Nanobody recognition of coiled-coil-helix-coiled-coil-helix domain-containing protein 7

The target is coiled-coil-helix-coiled-coil-helix domain-containing protein 7, a small helical protein, here from a laurasiatherian mammal. The binder is a nanobody (VHH) of 118 residues.

Target sequence: MPMVARRLRDPDINPCLSESDASTRCMDENNYDRERCSTYFLKYKNCRKFWNSIMVQRRQNGVTPSMPTAAERDEILGSMGKMPY

Starting nanobody sequence: EVQLVESGGGLVQPGGSLRLSCAASDYLSKIFEIGWYRQAPGKGREFVAAIFRSGTGYYADSVKGRFTISRDNSKNTVYLQMNSLRAEDTAVYYCAANEGILGGYKYWGQGTQVTVSS

Each chain is numbered sequentially, without an antibody numbering scheme. All structures and binding effects described here are predicted by computation, not measured in a laboratory.

The site has a helical surface, where the target's nonpolar F50, I54 and I76 are accompanied by the polar E75 and S79, and a turn running from N61 into the G62, V63 and T64 loop. On the helices, the starting nanobody rests F32 of CDR1 on target I76 and S79, F52 of CDR2 on E75 and I76, and I101 of CDR3 on F50, I54 and I76, while its S54 hydrogen-bonds to E75. At the turn, nanobody F47 lies against target N61 and V63, and nanobody Y58 also meets V63. The framework residues D61 and K64 hold the loop through hydrogen bonds.

Each trial makes a mutation in the parent sequence, meaning the best design so far, and is judged against it.

Trial 1. With F52W in CDR2, the nanobody is predicted to bind far more weakly. The parent's phenylalanine lies against target E75 and I76, whereas the tryptophan variant cannot be placed reliably on the target, so its contacts are unknown. The fused rings of tryptophan may be too bulky for the space beside this helix. F52 stays.

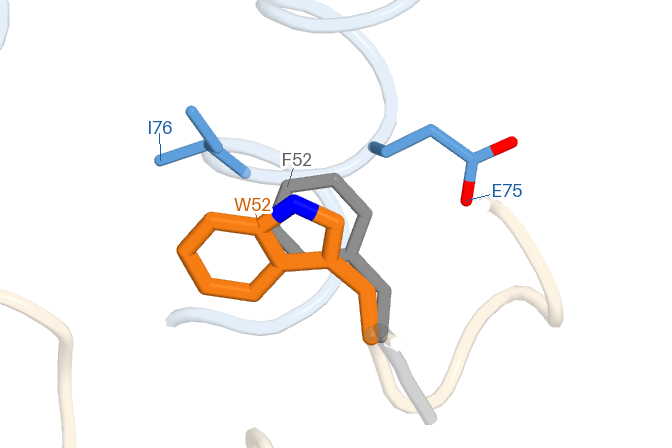
F52W laid onto the parent's pose near target E75 and I76, with the old side chain gray, the new one orange and the target's residues blue. In every panel, a dashed line is a polar contact in that particular model; only those that persist from model to model count as bonds in the text.

Trial 2. I101P in CDR3 brings a large rise in predicted affinity. Isoleucine touches target F50, I54 and I76; proline keeps I54 and I76 but gives up F50, so the contacts alone do not explain the gain. Proline restricts the backbone while still offering a nonpolar surface, and it may hold CDR3 in a shape that suits the helices. I101P enters the parent sequence.

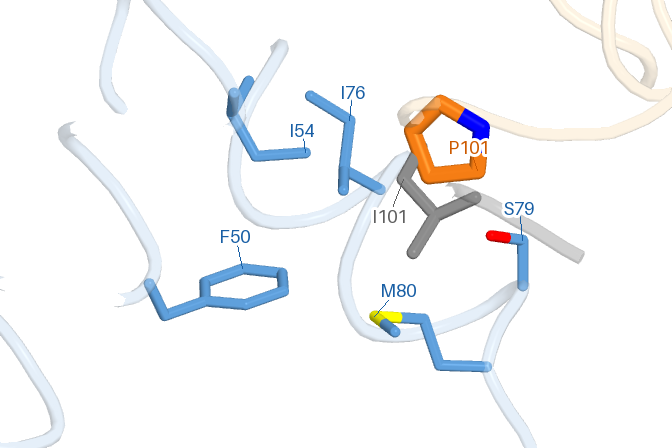
I101P with target F50, I54, I76, S79 and M80.

Trial 3. Predicted affinity falls with L102S in CDR3. Leucine sits against target S53 and I54, while serine only grazes S53 and Q57. Elsewhere, nanobody F52 loses its packing against target E75. A small polar side chain probably leaves bare a part of the helix that leucine covers, and the mutation is dropped.

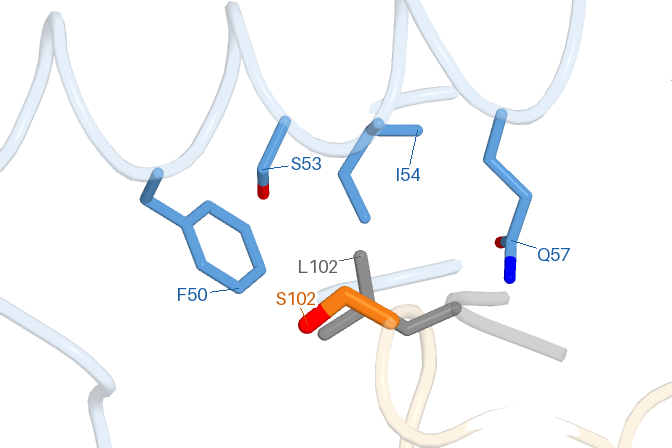
L102S with target F50, S53, I54 and Q57.

Trial 4. The CDR2 variant Y58G is predicted to bind much more weakly. The nanobody's tyrosine leans on target R58 and V63, but glycine makes only a glancing contact with E72. New packing between nanobody F32 and target E75 does not compensate. Removing the side chain likely opens a gap in the interface and may also loosen the backbone. The parent keeps Y58.

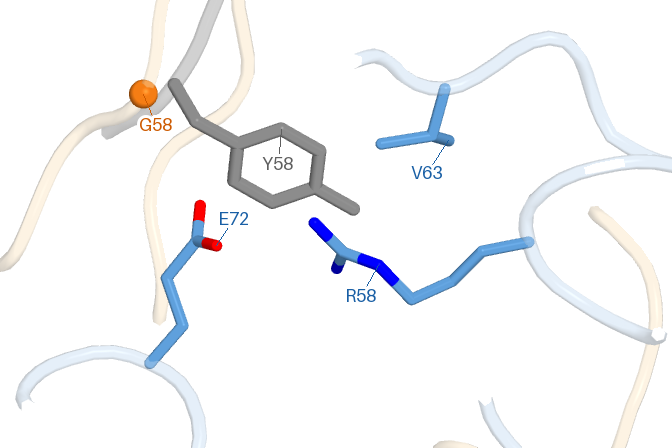
Y58G with target R58, V63 and E72.

Trial 5. L102N lowers predicted affinity. Asparagine forms hydrogen bonds to target S53 and Q57 in place of leucine's packing against S53 and I54. The side chains are broadly alike in outline, which suggests that nonpolar character matters here: an amide must shed water to bond with the target, and the exchange may yield little. Leucine is retained.

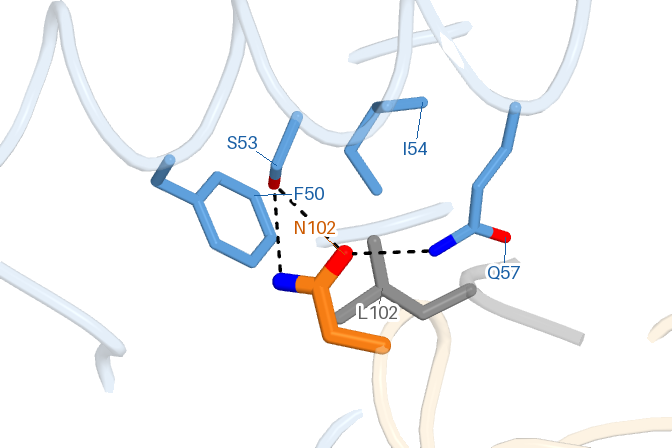
L102N with target F50, S53, I54 and Q57.

Trial 6. With Y58Q, the design is predicted to bind more weakly. Glutamine hydrogen-bonds to target R58 but does not reproduce tyrosine's packing against R58 and V63. A flexible polar side chain apparently cannot replace the broad surface of the ring, even when it finds a partner. The parent sequence is unchanged.

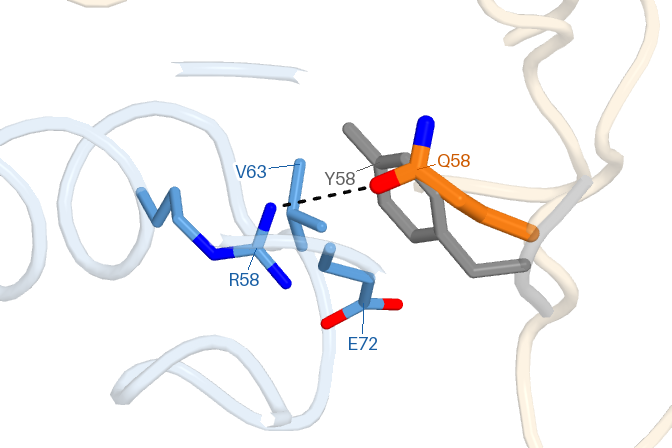
Y58Q with target R58, V63 and E72.

Trial 7. G104H in CDR3 leaves predicted affinity about the same. Glycine and histidine both merely brush target Q57 and N61. The position seems to have room for a ring without offering it a useful interaction, and the mutation is not carried forward.

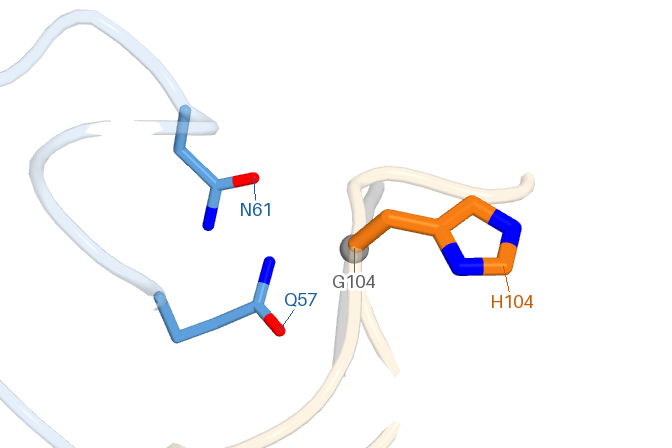
G104H with target Q57 and N61.

Trial 8. The CDR2 variant Y59N is predicted to bind about as tightly as the parent. This tyrosine has no lasting contact with the target, and asparagine only just reaches target T64. Unlike its neighbor Y58, nanobody Y59 appears to add little to the interface. It stays in place.

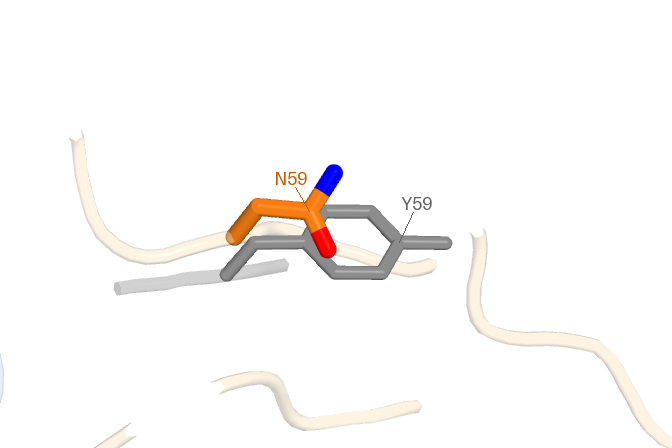
Y59N, with no target residue near enough to be drawn.

Trial 9. Predicted affinity rises with F52Y. In the current parent, phenylalanine rests on target E72 and E75. Tyrosine keeps those contacts, adds I76, and hydrogen-bonds to target R58 and E72. Nearby, nanobody R53 comes to lie against target S79, and the backbone of nanobody S54 forms a hydrogen bond to the same serine. The likely advantage is that the ring keeps its shape while gaining a hydroxyl, which can accept a hydrogen bond from arginine and donate one to glutamate. The parent sequence now carries F52Y+I101P.

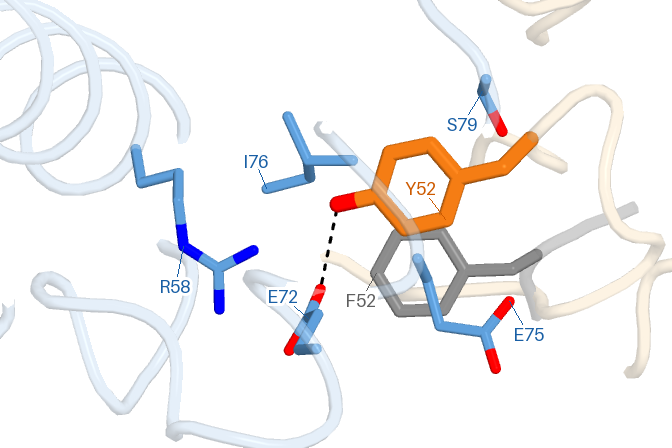
F52Y with target R58, E72, E75, I76 and S79.

Trial 10. T56A in CDR2 makes no appreciable difference to predicted affinity. Threonine both touches and hydrogen-bonds to target E75, and alanine keeps the packing without the bond. That bond seems dispensable, perhaps because water or nanobody S54 can satisfy the glutamate. The parent retains T56.

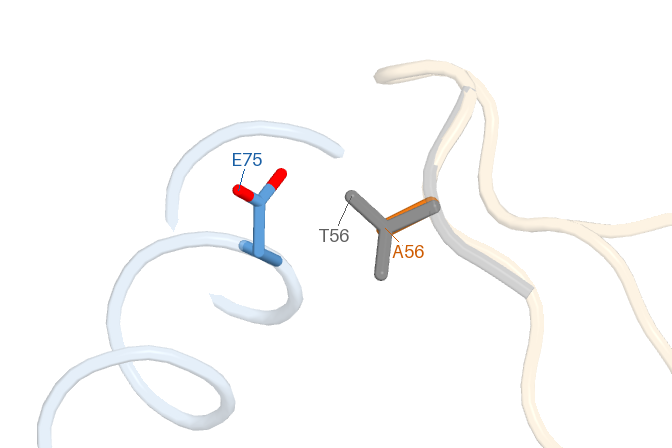
T56A with target E75.

Trial 11. N98Q in CDR3 causes a steep fall in predicted affinity. Asparagine makes no persistent contact with the target, and glutamine only skims Q57. The losses appear in CDR2, where Y52 no longer packs against target E72 and S54 loses its backbone hydrogen bond to target S79. The longer side chain may disturb the arrangement of the binding loops, which would give N98 an indirect, supporting role. The mutation is discarded.

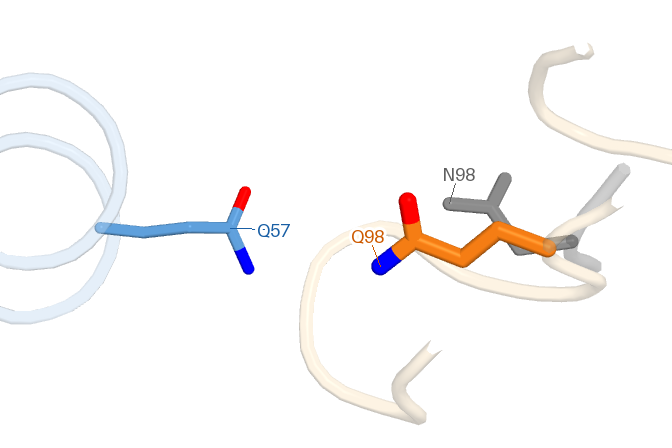
N98Q with target Q57.

Trial 12. The L102M variant is predicted to bind more weakly. Leucine in this parent covers target F50, S53 and I54, whereas methionine lies against K49. Contacts shift elsewhere too: nanobody F32 leaves target S79 and M80 for I54, and nanobody Y52 loses its hydrogen bond to E72. A new hydrogen bond from nanobody Y37 to target N61 and packing of nanobody S54 against target E75 do not make up the difference. Taken with serine and asparagine, this suggests that the site favors leucine's branched shape as well as its nonpolar surface. L102 stays.

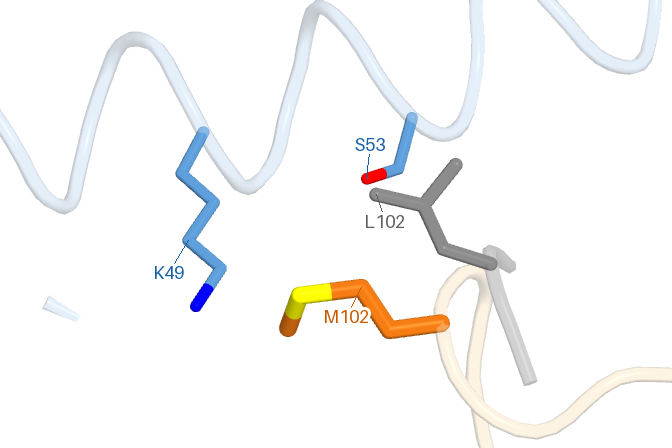
L102M with target K49 and S53, the parent nanobody laid onto the variant's pose.

Trial 13. Predicted affinity holds about level with I31F in CDR1. Neither isoleucine nor phenylalanine engages the target consistently, so the added bulk probably falls outside the interface. The mutation is not adopted.

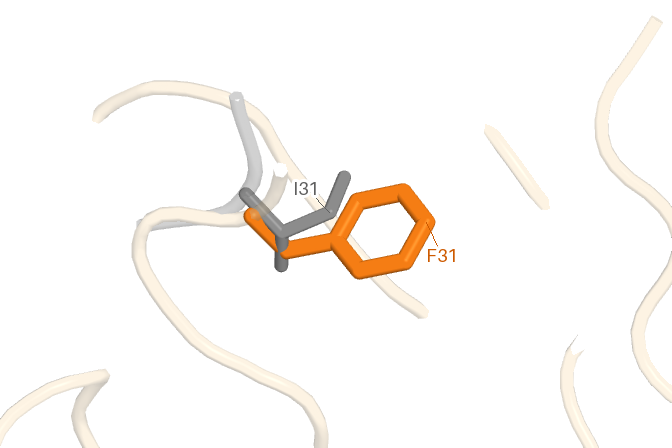
I31F, with no target residue close enough to appear.

Trial 14. Y58F sharply lowers predicted affinity. Phenylalanine meets target V63 just as tyrosine does, but nanobody Y52 loses both its hydrogen bond and its packing with target E72. Only a hydroxyl has been removed, and the contacts of position 58 itself do not explain so large an effect. The hydroxyl may help to organize the polar groups around nanobody Y52 and target E72. Tyrosine is kept.

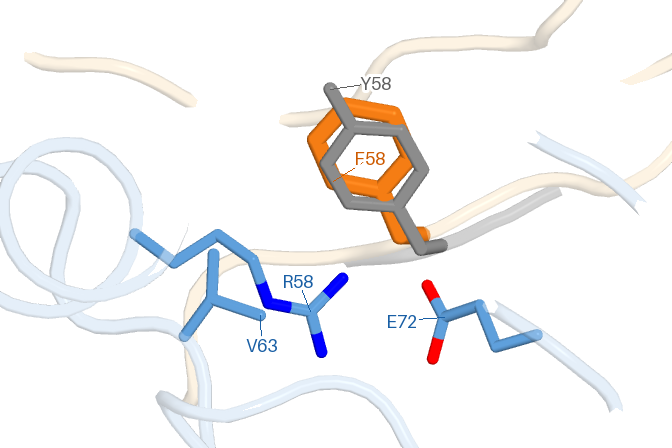
Y58F with target R58, V63 and E72.

Trial 15. Y58G, now made in the parent that carries F52Y, is again predicted to bind far more weakly. The side chain that rests on target V63 is gone, and this time no dependable bound arrangement emerges. Tyrosine at position 52 apparently cannot make up for its absence at 58. The parent sequence stands.

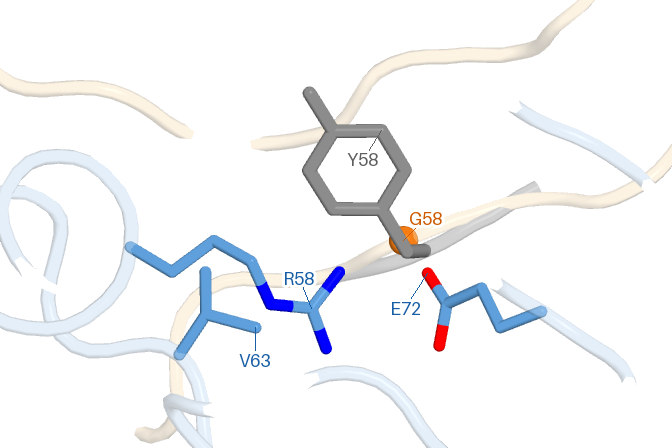
Y58G laid onto the parent's pose, with target R58, V63 and E72.

Trial 16. With Y52H, predicted affinity falls a long way. Tyrosine hydrogen-bonds to target R58 and E72 and lies along E72, E75 and I76; the histidine variant's position on the target is too uncertain to assign contacts. Histidine is aromatic and can form hydrogen bonds, but it is shorter and more polar, and probably matches neither tyrosine's reach nor its packing. Together with tryptophan, it points to a preference for a single six-membered ring. Y52 remains.

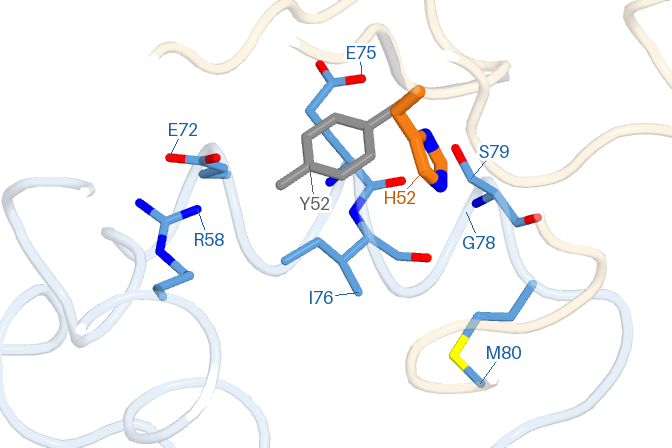
Y52H laid onto the parent's pose, with target residues including R58, E72, E75 and I76.

Trial 17. The Y58D variant is predicted to bind much more weakly. It lacks the ring that covers target V63, and no convincing complex is obtained. Aspartate offers little nonpolar surface, and its negative charge may also be unwelcome near target E72. The mutation is set aside.

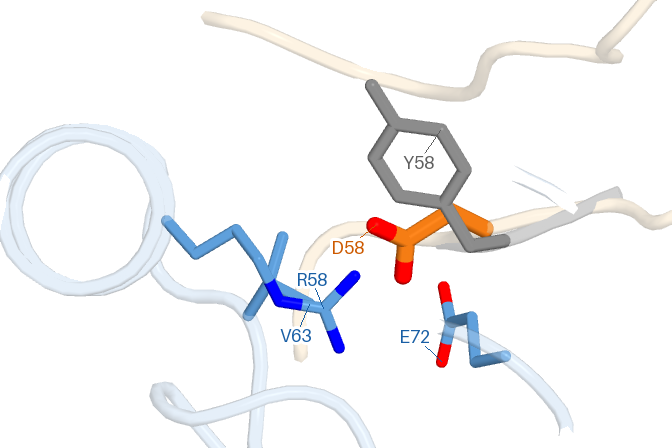
Y58D laid onto the parent's pose, with target R58, V63 and E72.

Trial 18. Y58R produces a large drop in predicted affinity. Where the parent sets tyrosine against target V63, this variant has no well-defined way of sitting on the target. Repulsion from the target's own R58 is possible. However, acidic, basic and neutral replacements all lose ground, so the simpler inference is that the position depends on tyrosine's ring and hydroxyl together. Nanobody Y58 is retained.

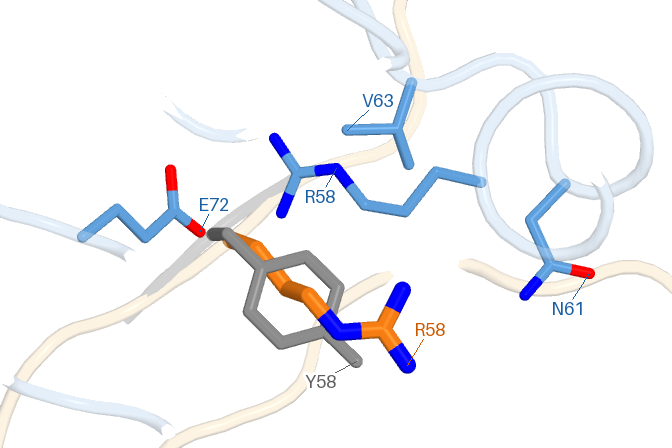
Y58R laid onto the parent's pose, with target R58, N61, V63 and E72.

Trial 19. With S54Q in CDR2, the nanobody is predicted to bind more weakly. Serine hydrogen-bonds to target E75 and, through its backbone, to S79. Glutamine lies against E75 and makes its backbone hydrogen bond there instead, losing the link to S79. The shorter serine probably lets the loop sit close enough to engage both residues, and it is kept.

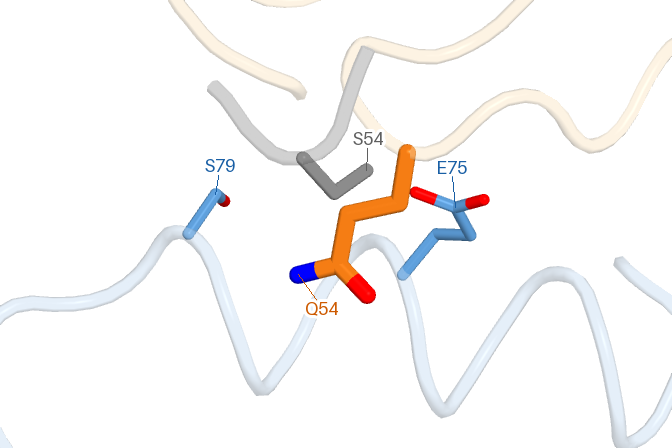
S54Q with target E75 and S79.

The best design overall is F52Y+I101P. It is predicted to bind far more tightly than the starting nanobody, and its interface is modelled with confidence.

Final nanobody sequence: EVQLVESGGGLVQPGGSLRLSCAASDYLSKIFEIGWYRQAPGKGREFVAAIYRSGTGYYADSVKGRFTISRDNSKNTVYLQMNSLRAEDTAVYYCAANEGPLGGYKYWGQGTQVTVSS

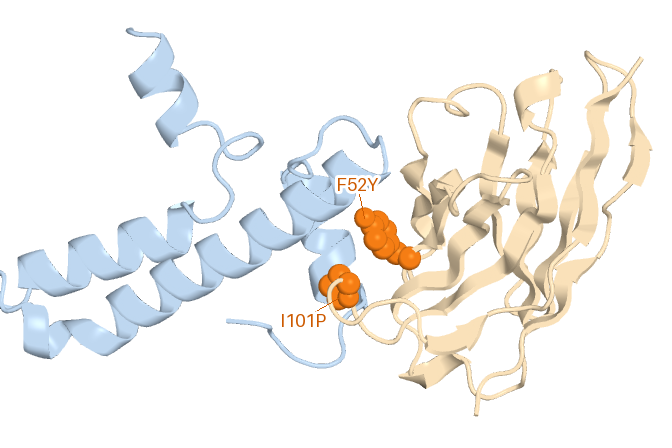
The whole final complex, with the target pale blue, the nanobody pale orange and the side chains of F52Y+I101P as orange spheres.

The predictions favor a binder that covers the target's helices with closely fitting nonpolar side chains. In CDR3 this means proline at 101, which in the final complex touches target F50, I54 and M80 and makes a backbone hydrogen bond to Q57, and leucine at 102, against target F50, S53 and I54. In CDR2 they favor tyrosine at 52 to bridge target R58 and E72, tyrosine at 58 to cover V63, and a small serine at 54 to link E75 and S79. Nanobody F32 and R53 on the helical surface, and F47, D61 and K64 at the turn, also belong to the modelled interface, although no mutation tests them.

Nanobody positions 31, 56, 59 and 104 each tolerate the one replacement tried, with no predicted gain. The predictions disfavor tryptophan or histidine at 52, glutamine at 54 or 98, polar or unbranched side chains at 102, and every replacement tried at 58, even phenylalanine. They favor new hydrogen bonds that come with the existing packing intact, as in F52Y, and disfavor those gained at its expense, as in L102N and Y58Q.